A helix lined with hydrophobic side chains and bordered by acidic ones poses a chemical problem: a binder has to cover the greasy surface while leaving the charges with water or a partner. This site, on a DivIVA domain-containing protein from Coprobacillaceae, is such a surface, with a shorter helix and loops alongside.

Target sequence: MENKIKLSPKKIVNKQFQIDSKGYNANEVDYFLDVVVADYENFAAMLNRAYDEIDTLQKTVSKLKAQVQSYENNAKAESAKNIESQMESNVDLLKRLSQLEKEVYSKKSE

The starting minibinder had 67 residues, folded into two helices joined by a loop.

Starting sequence: MDDSDIVRRMREAMETMRLMFRELTALLERLRRFGDRPGRLDRARRALRIAARIFEDAERRFRRRRS

Predicted starting complex, target first:
Amino acid sequence: MENKIKLSPKKIVNKQFQIDSKGYNANEVDYFLDVVVADYENFAAMLNRAYDEIDTLQKTVSKLKAQVQSYENNAKAESAKNIESQMESNVDLLKRLSQLEKEVYSKKSE
Amino acid sequence: MDDSDIVRRMREAMETMRLMFRELTALLERLRRFGDRPGRLDRARRALRIAARIFEDAERRFRRRRS
């Protein structure tokens, strides 16, 4: 793609035109300007293709991010269910311990 | 394919366009000083307008994506 670009800042600085009795050679100047326009049109085409590629990649990244978020949400839901079940079991155990402690203290006080 | 490689190449192209436009402006001044011919000067002005539009559009589009 960049190989289609014929000019560079150095080539423009160093460009010499033949001189005749009426000034710079018109055909040489016109041809050079045609090359300038063609180079800028090629730059525009290169940039447009690069933007299209970036847009495609960004859409792919957005799709993948949504998939990762969905997987993470499912994993969090599974972990929350496991934690909730374990907390319910722990609460039951604490209730039984509290009841036994009250029974023991109640008899010793009396 | 690497996103940073694409962006680097785009920046290099835009810098090349910028530097070329600077030197084209200097070239137009040389053409003007040596002798003004209506058709040649008009063609040079048109070429510079096309180049400037392409560069400005590219710069504007690049700036929006960085925002």
């Amino acid at each position: 793609m960049e190989n289609k670009i014929k000019l560079s800042p150095k080539k423009i600085v160093n460009k010499q035109f033949q001189i005749d009795s009426k000034g710079y050679n018109a055909n040489e100047v016109d041809y050079f300007l045609d090359v300038v326009v063609a180079d800028y049109e090629n730059f525009a085409a290169m940039l447009n293709r690069a933007y299209d590629e970036i847009d495609t990649l960004q859409k792919t990244v957005s799709k993948l991010k949504a998939q990762v978020q969905s997987y993470e949400n499912n994993a969090k839901a599974e972990s929350a269910k496991n934690i909730e079940s374990q907390m319910e079991s722990n609460v039951d155990l604490l209730k039984r311990l509290s009841q036994l402690e009250k029974e023991v203290y109640s008899k010793k006080s009396e | 394919m690497d996103d940073s490689d694409i962006v680097r190449r785009m920046r290099e192209a835009m810098e090349t366009m910028r530097l070329m436009f600077r030197e084209l402006t200097a070239l137009l001044e040389r053409l003007r000083r040596f002798g003004d011919r209506p058709g040649r000067l008009d063609r040079a002005r048109r070429a510079l307008r096309i180049a400037a539009r392409i560069f400005e559009d590219a710069e504007r589009r690049f700036r929006r994506r960085r925002s």

All effects on binding described here were estimated from computed structures, and none was tested experimentally. Each step applied replacements to the working design, the best so far, and they were kept only if the variant ranked better. Residues belong to the binder unless marked as the target's.

Step 1, L24H/L27K/I54E, ranked far worse, and the variant could not be placed reliably on the target. L24 had rested against target I12 and V36, L27 against target F17 and F32, and I54 against target Y40 and E41. Polar side chains probably suited these largely hydrophobic surroundings poorly.

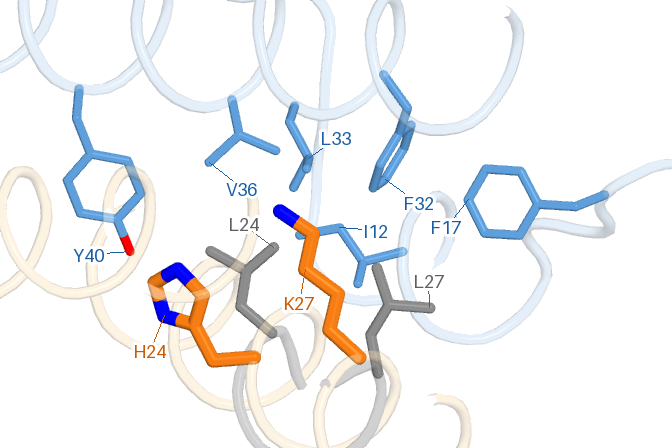
L24H/L27K overlaid on the earlier pose, with old side chains gray, new ones orange, and target residues including I12, F17, F32 and V36 blue. Throughout, dashed lines are the polar contacts of just the one model drawn; the text counts only contacts that most of the models share.

With R37P/R40T in step 2, predicted affinity was much lower, and no dependable binding pose emerged. The arginines had hydrogen-bonded to the backbone of target K22 and Y24, respectively. Proline cannot donate such a bond and restricts loop shape, while threonine has much less reach.

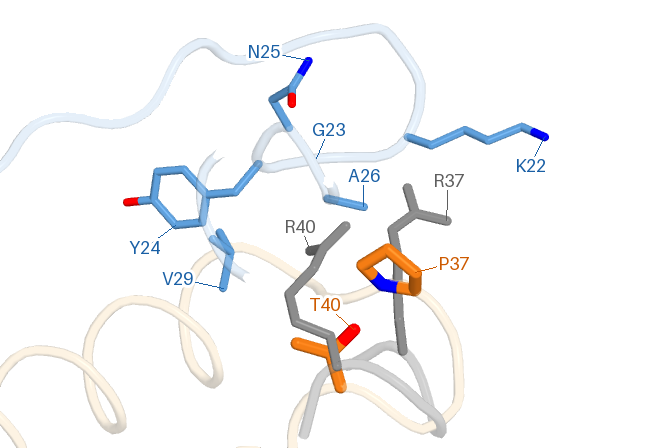
R37P/R40T overlaid on the earlier pose, near target K22, Y24 and V29.

Step 3, T16E/F34A/R40T, ranked better and became the working design. E16 kept threonine's contact with target F43 and also reached target M1 and P9. A34 still met target Y24, and T40 target V29. The hydrogen bond to the backbone of target Y24 passed from position 40 to R37, and R9 gained a salt bridge to target E53. No single replacement could be credited, but R40T was tolerable here, casting suspicion on the proline in step 2.

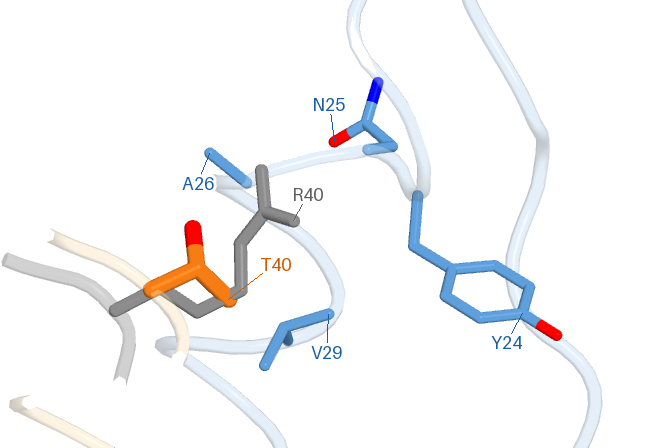
R40T beside target Y24, A26 and V29.

In step 4, L19I/L24F/F62Y made the modelled interaction much weaker. Positions 19 and 62 kept their partners, but F24 exchanged target I12 and F32 for target L33, retaining target V36. The ring may have been too bulky to sit where leucine had.

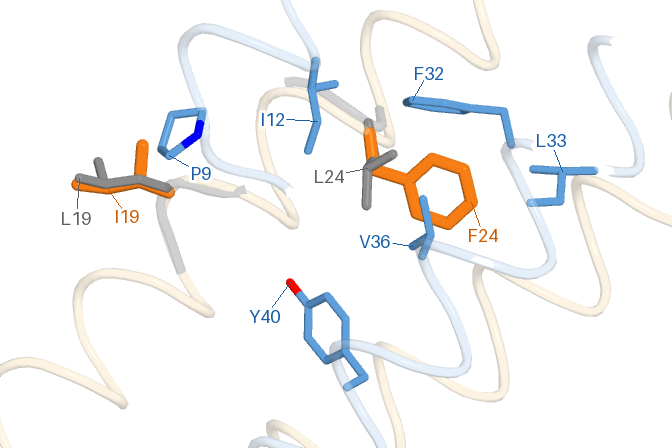
L24F and L19I with target P9, I12, L33 and V36.

L24Y/L27N/R61N, in step 5, was expected to hurt badly, and its binding pose was uncertain. It put a large polar ring and a small amide where leucines had covered hydrophobic surface. It also removed the arginine that had hydrogen-bonded to target N48.

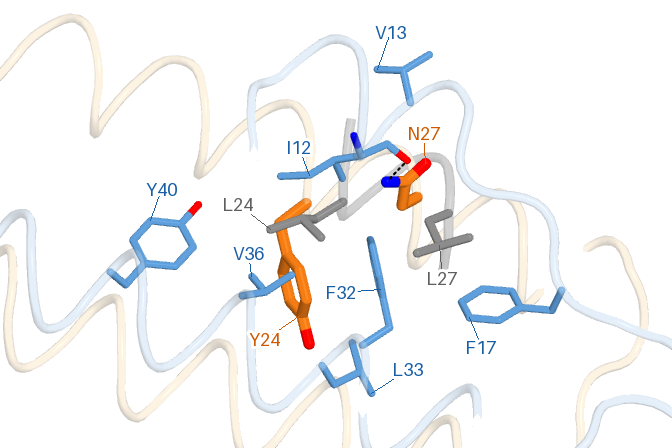
L24Y/L27N near target I12, F17, F32 and V36.

Step 6, D36S/F62Y, left predicted affinity about the same and was not kept. S36 only grazed target K22 and Y24. Position 62 bonded to target Y51 through its backbone, which either aromatic residue could supply. This tolerance made F62Y an unlikely culprit in step 4.

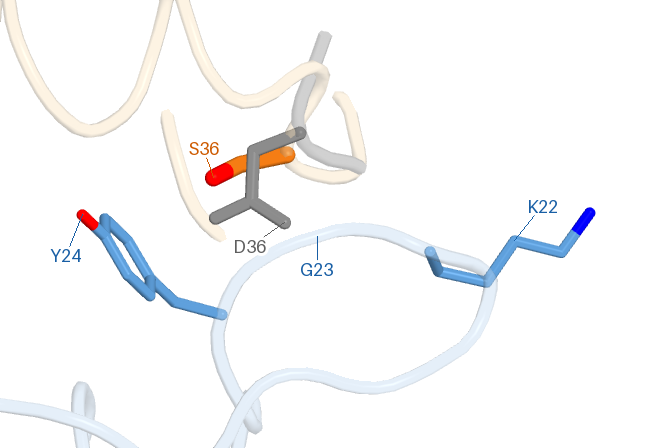
D36S beside target K22, G23 and Y24.

E23Q/L24V/R61H ranked far worse in step 7. Q23 preserved glutamate's contacts, but V24 held only target V36, apparently too short to reach target I12 and F32. H61 stayed against target Y51 while losing the hydrogen bond to target N48.

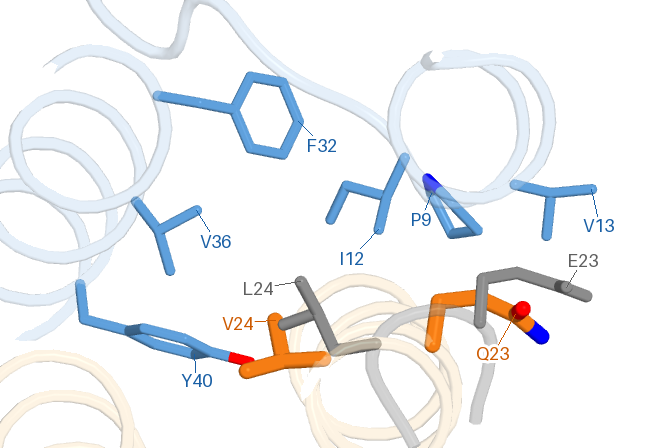
E23Q/L24V with target P9, I12, V13 and V36.

Step 8, E16Q/A51M, was expected to reduce affinity sharply. Q16 lost touch with target M1. M51 reached target V36, while L24 lost target V36 and I12 and met target L33 instead. The longer methionine may have crowded the leucine out of its place.

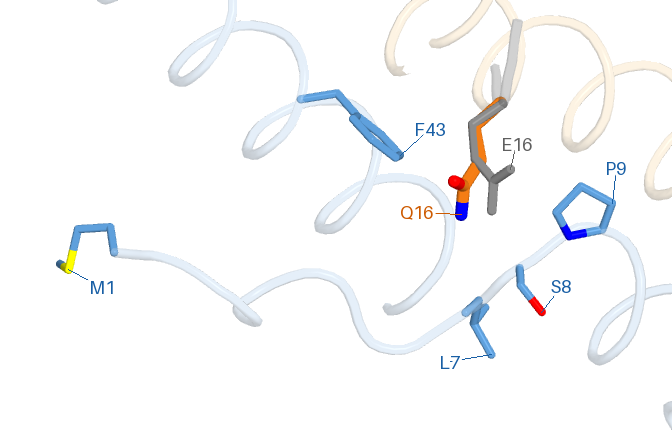
E16Q near target M1, P9 and F43.

Predicted affinity was far lower for D3L/L24A/R30D in step 9, which yielded no trustworthy pose. D3 had scarcely met the target. More likely causes were alanine's inability to fill leucine's space and aspartate's inability to donate R30's hydrogen bond to the backbone of target K15.

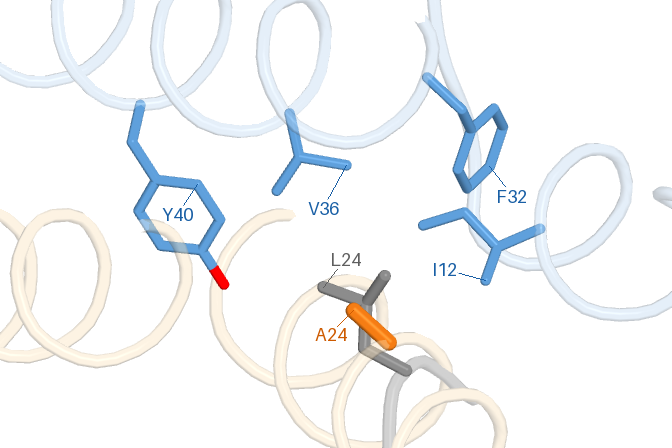
L24A among target I12, F32, V36 and Y40.

In step 10, E16F/A44V ranked worse. F16 lay against target S8, P9 and F43 but lost target M1, and V44 touched target L33 as alanine had. Elsewhere, R9's salt bridge disappeared. The added hydrophobic bulk seemed to find little new surface to cover.

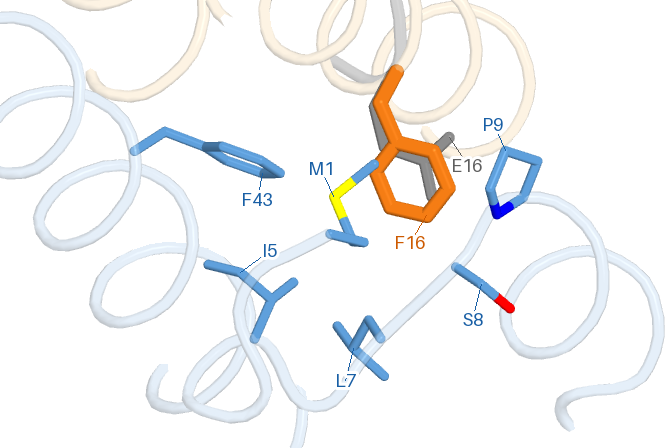
E16F with target M1, S8, P9 and F43.

The modelled interaction got much weaker with E23H/L31Y in step 11. H23 still met target P9, I12 and V13, and Y31 still met target Y24 and V29. R9's salt bridge was lost, but the contacts did not readily explain so large a drop.

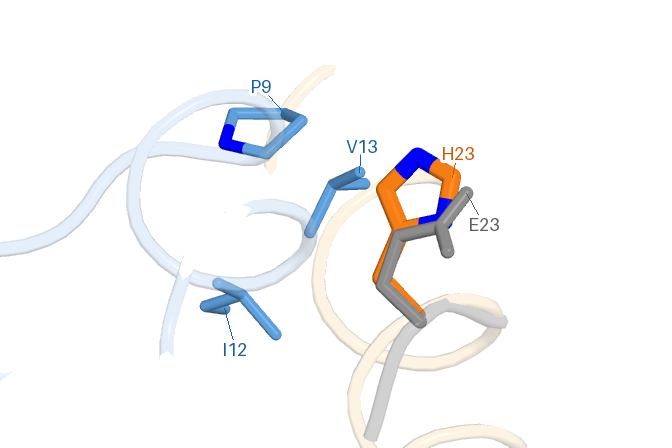
E23H against target P9, I12 and V13.

Step 12, R43K/I54Y, was expected to hurt substantially. Lysine preserved the salt bridge to target D30, and tyrosine added target A44 to the existing contacts with target Y40 and E41. The ring may have fitted awkwardly, though the contacts revealed no clear cause.

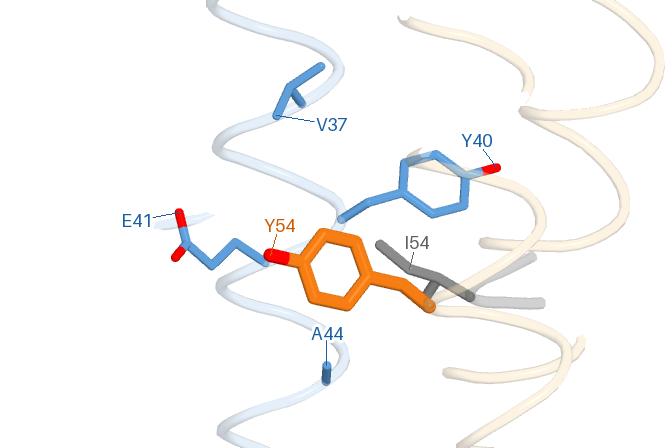
I54Y beside target Y40, E41 and A44.

F21L/L27I/R65A ranked about level in step 13, so the working design stood. L21 added packing against target Y40, I27 kept target F17 while trading target F32 for I12, and A65 gave up a hydrogen bond to target Q58. Keeping positions 21 and 27 hydrophobic probably preserved their role, although gains and losses could have cancelled.

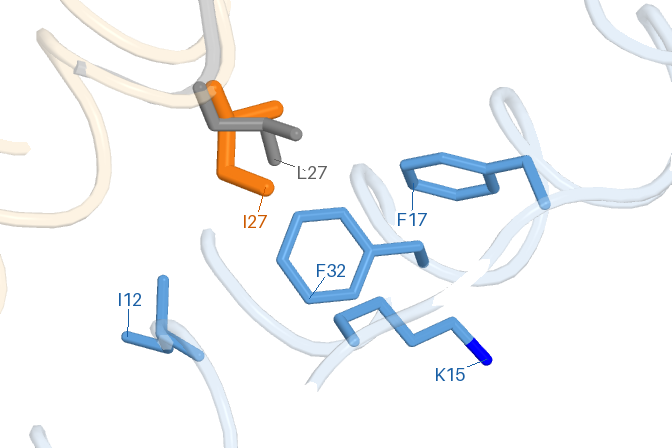
L27I near target I12, F17 and F32.

Step 14, A13I/D36N, was expected to enhance affinity and was carried forward. Alanine had touched only target F43, whereas isoleucine extended across target F43, M46 and L47. D36 had merely brushed target K22, but N36 settled against target G23 and Y24 and hydrogen-bonded to the latter's backbone, as R37 gave up that bond. Fuller hydrophobic packing, a better loop fit or both could account for the gain.

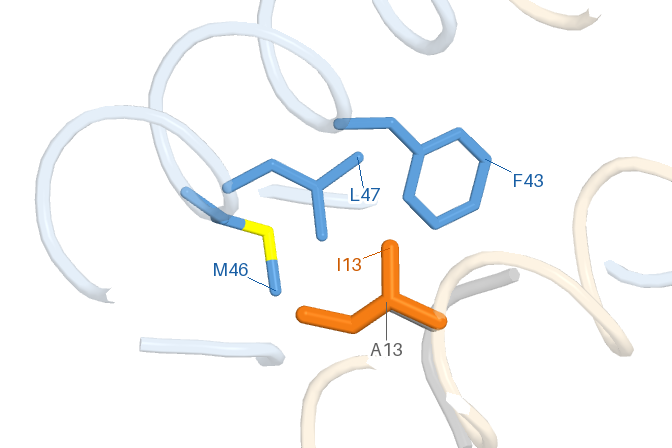
A13I with target F43, M46 and L47.

Against this new working design, E23I/L31Y/R43H had lower predicted affinity in step 15. Positions 23 and 31 kept their partners. H43 exchanged the salt bridge to target D30 for a hydrogen bond to target D34, and mostly neutral histidine was plausibly a poorer match for that acidic edge.

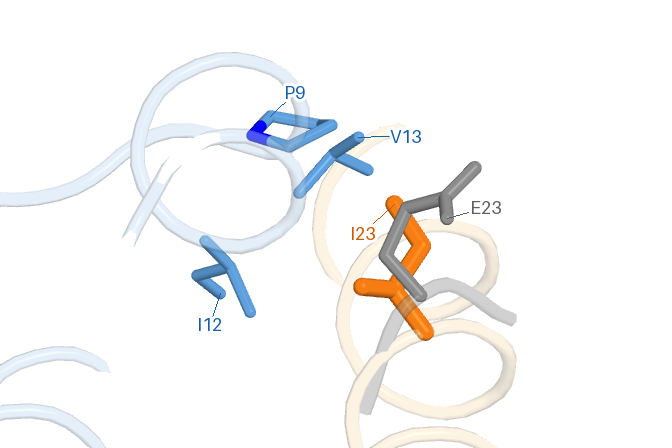
E23I against target P9, I12 and V13.

In step 16, D3I/E56S made little difference to the modelled interaction and was set aside. I3 gained contacts with target I54, L57 and Q58, while position 56 had no lasting partner before or after. Extra packing at the helix tip apparently counted for little.

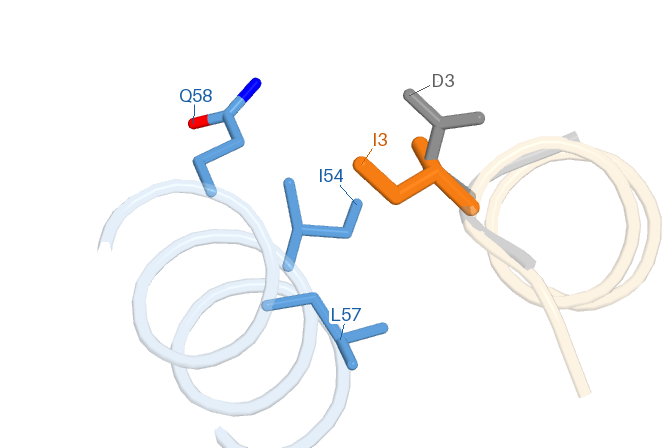
D3I near target I54, L57 and Q58.

Step 17, E16H/T40I/A47F, ranked worse. Each replacement added contacts: H16 bonded to the backbone of target L7, I40 reached target A26, and F47 reached target D34 and V37. However, L24 lost target Y40 and A44 lost target L33, suggesting that the extra bulk disturbed neighbouring packing.

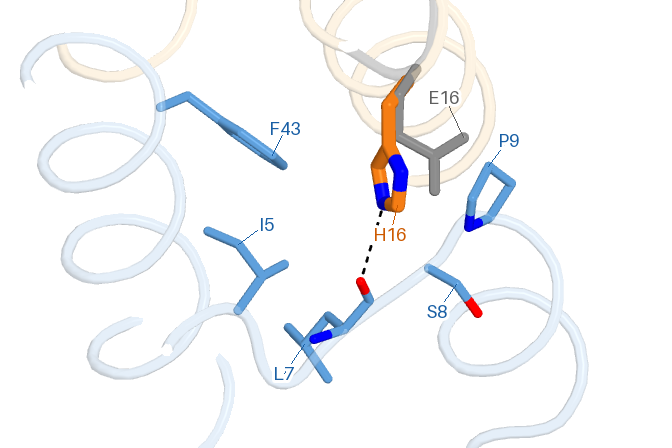
E16H with target L7, S8, P9 and F43.

Predicted affinity was essentially unchanged by M1W/R9N/R61K in step 18, and the variant was not kept. W1 leaned on target L57, N9 lost the salt bridge to target E53, and K61 kept target Y51 but lost the bond to target N48. Those polar links were perhaps dispensable, or offset by gains such as R43's salt bridge to target D34.

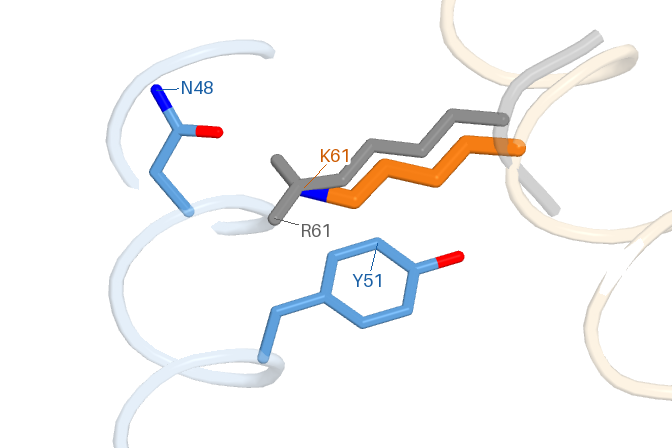
R61K beside target N48 and Y51.

Step 19, I6Y/I13F/F21I, weakened the modelled interaction. Y6 hydrogen-bonded to target E53 and I21 packed against target Y40, but F13 lost target F43 and L47, touching target N3 and M46. E16 and M20 also lost target F43, so the rigid ring may have disrupted a patch that isoleucine had fitted.

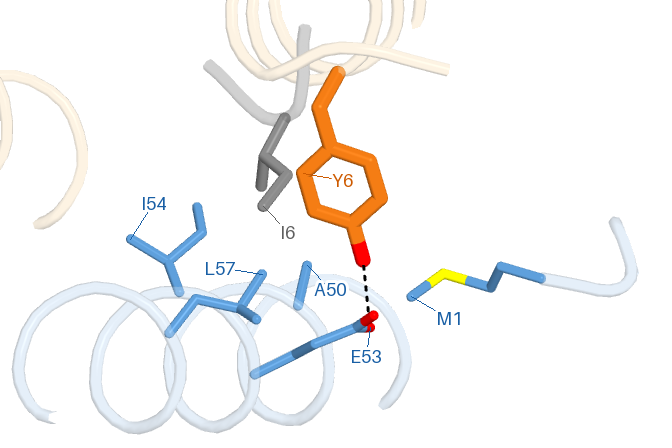
I6Y near target A50, E53 and I54.

The best design overall came from step 14. It carried A13I/T16E/F34A/D36N/R40T, ranked far better than the start, and had a confidently predicted interface.

Final sequence: MDDSDIVRRMREIMEEMRLMFRELTALLERLRRAGNRPGTLDRARRALRIAARIFEDAERRFRRRRS

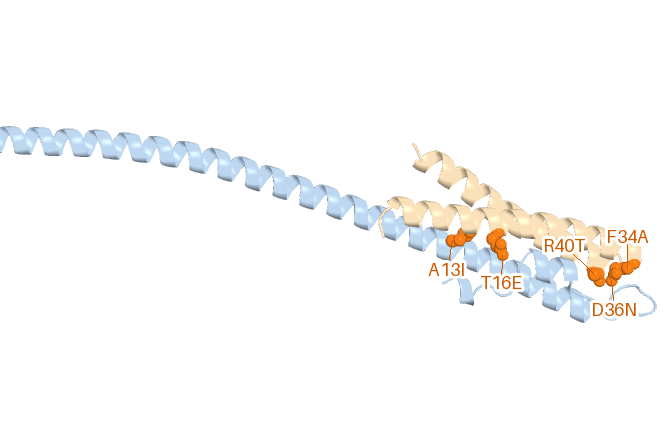
The final complex, with the target pale blue, the binder pale orange, and side chains that differ from the start as orange spheres.

For this target, the predictions favored a closely fitted hydrophobic stripe along the binder's first helix. M10, I13, M17 and M20 covered the stretch from target Y40 to Y51, while L24, L27 and L31 covered target I12, V36, F17, F32 and V29. Leucine looked especially important at 24: every variant that changed it ranked far worse, although each carried other replacements too. Position 27 accepted leucine or isoleucine, and variants with polar residues there fared poorly.

Around that stripe, the predictions favored keeping glutamate at 16 and 23, hydrogen-bond donors such as R30 and N36 for the backbone of the target's loop, and a positive charge at 43 facing target D30. On the second helix they favored alanine at 44, 47 and 51 and isoleucine at 54. They argued against polar residues at 24 and 27, proline at 37, and extra bulk where the helices already fitted closely, since added contacts often came without higher predicted affinity.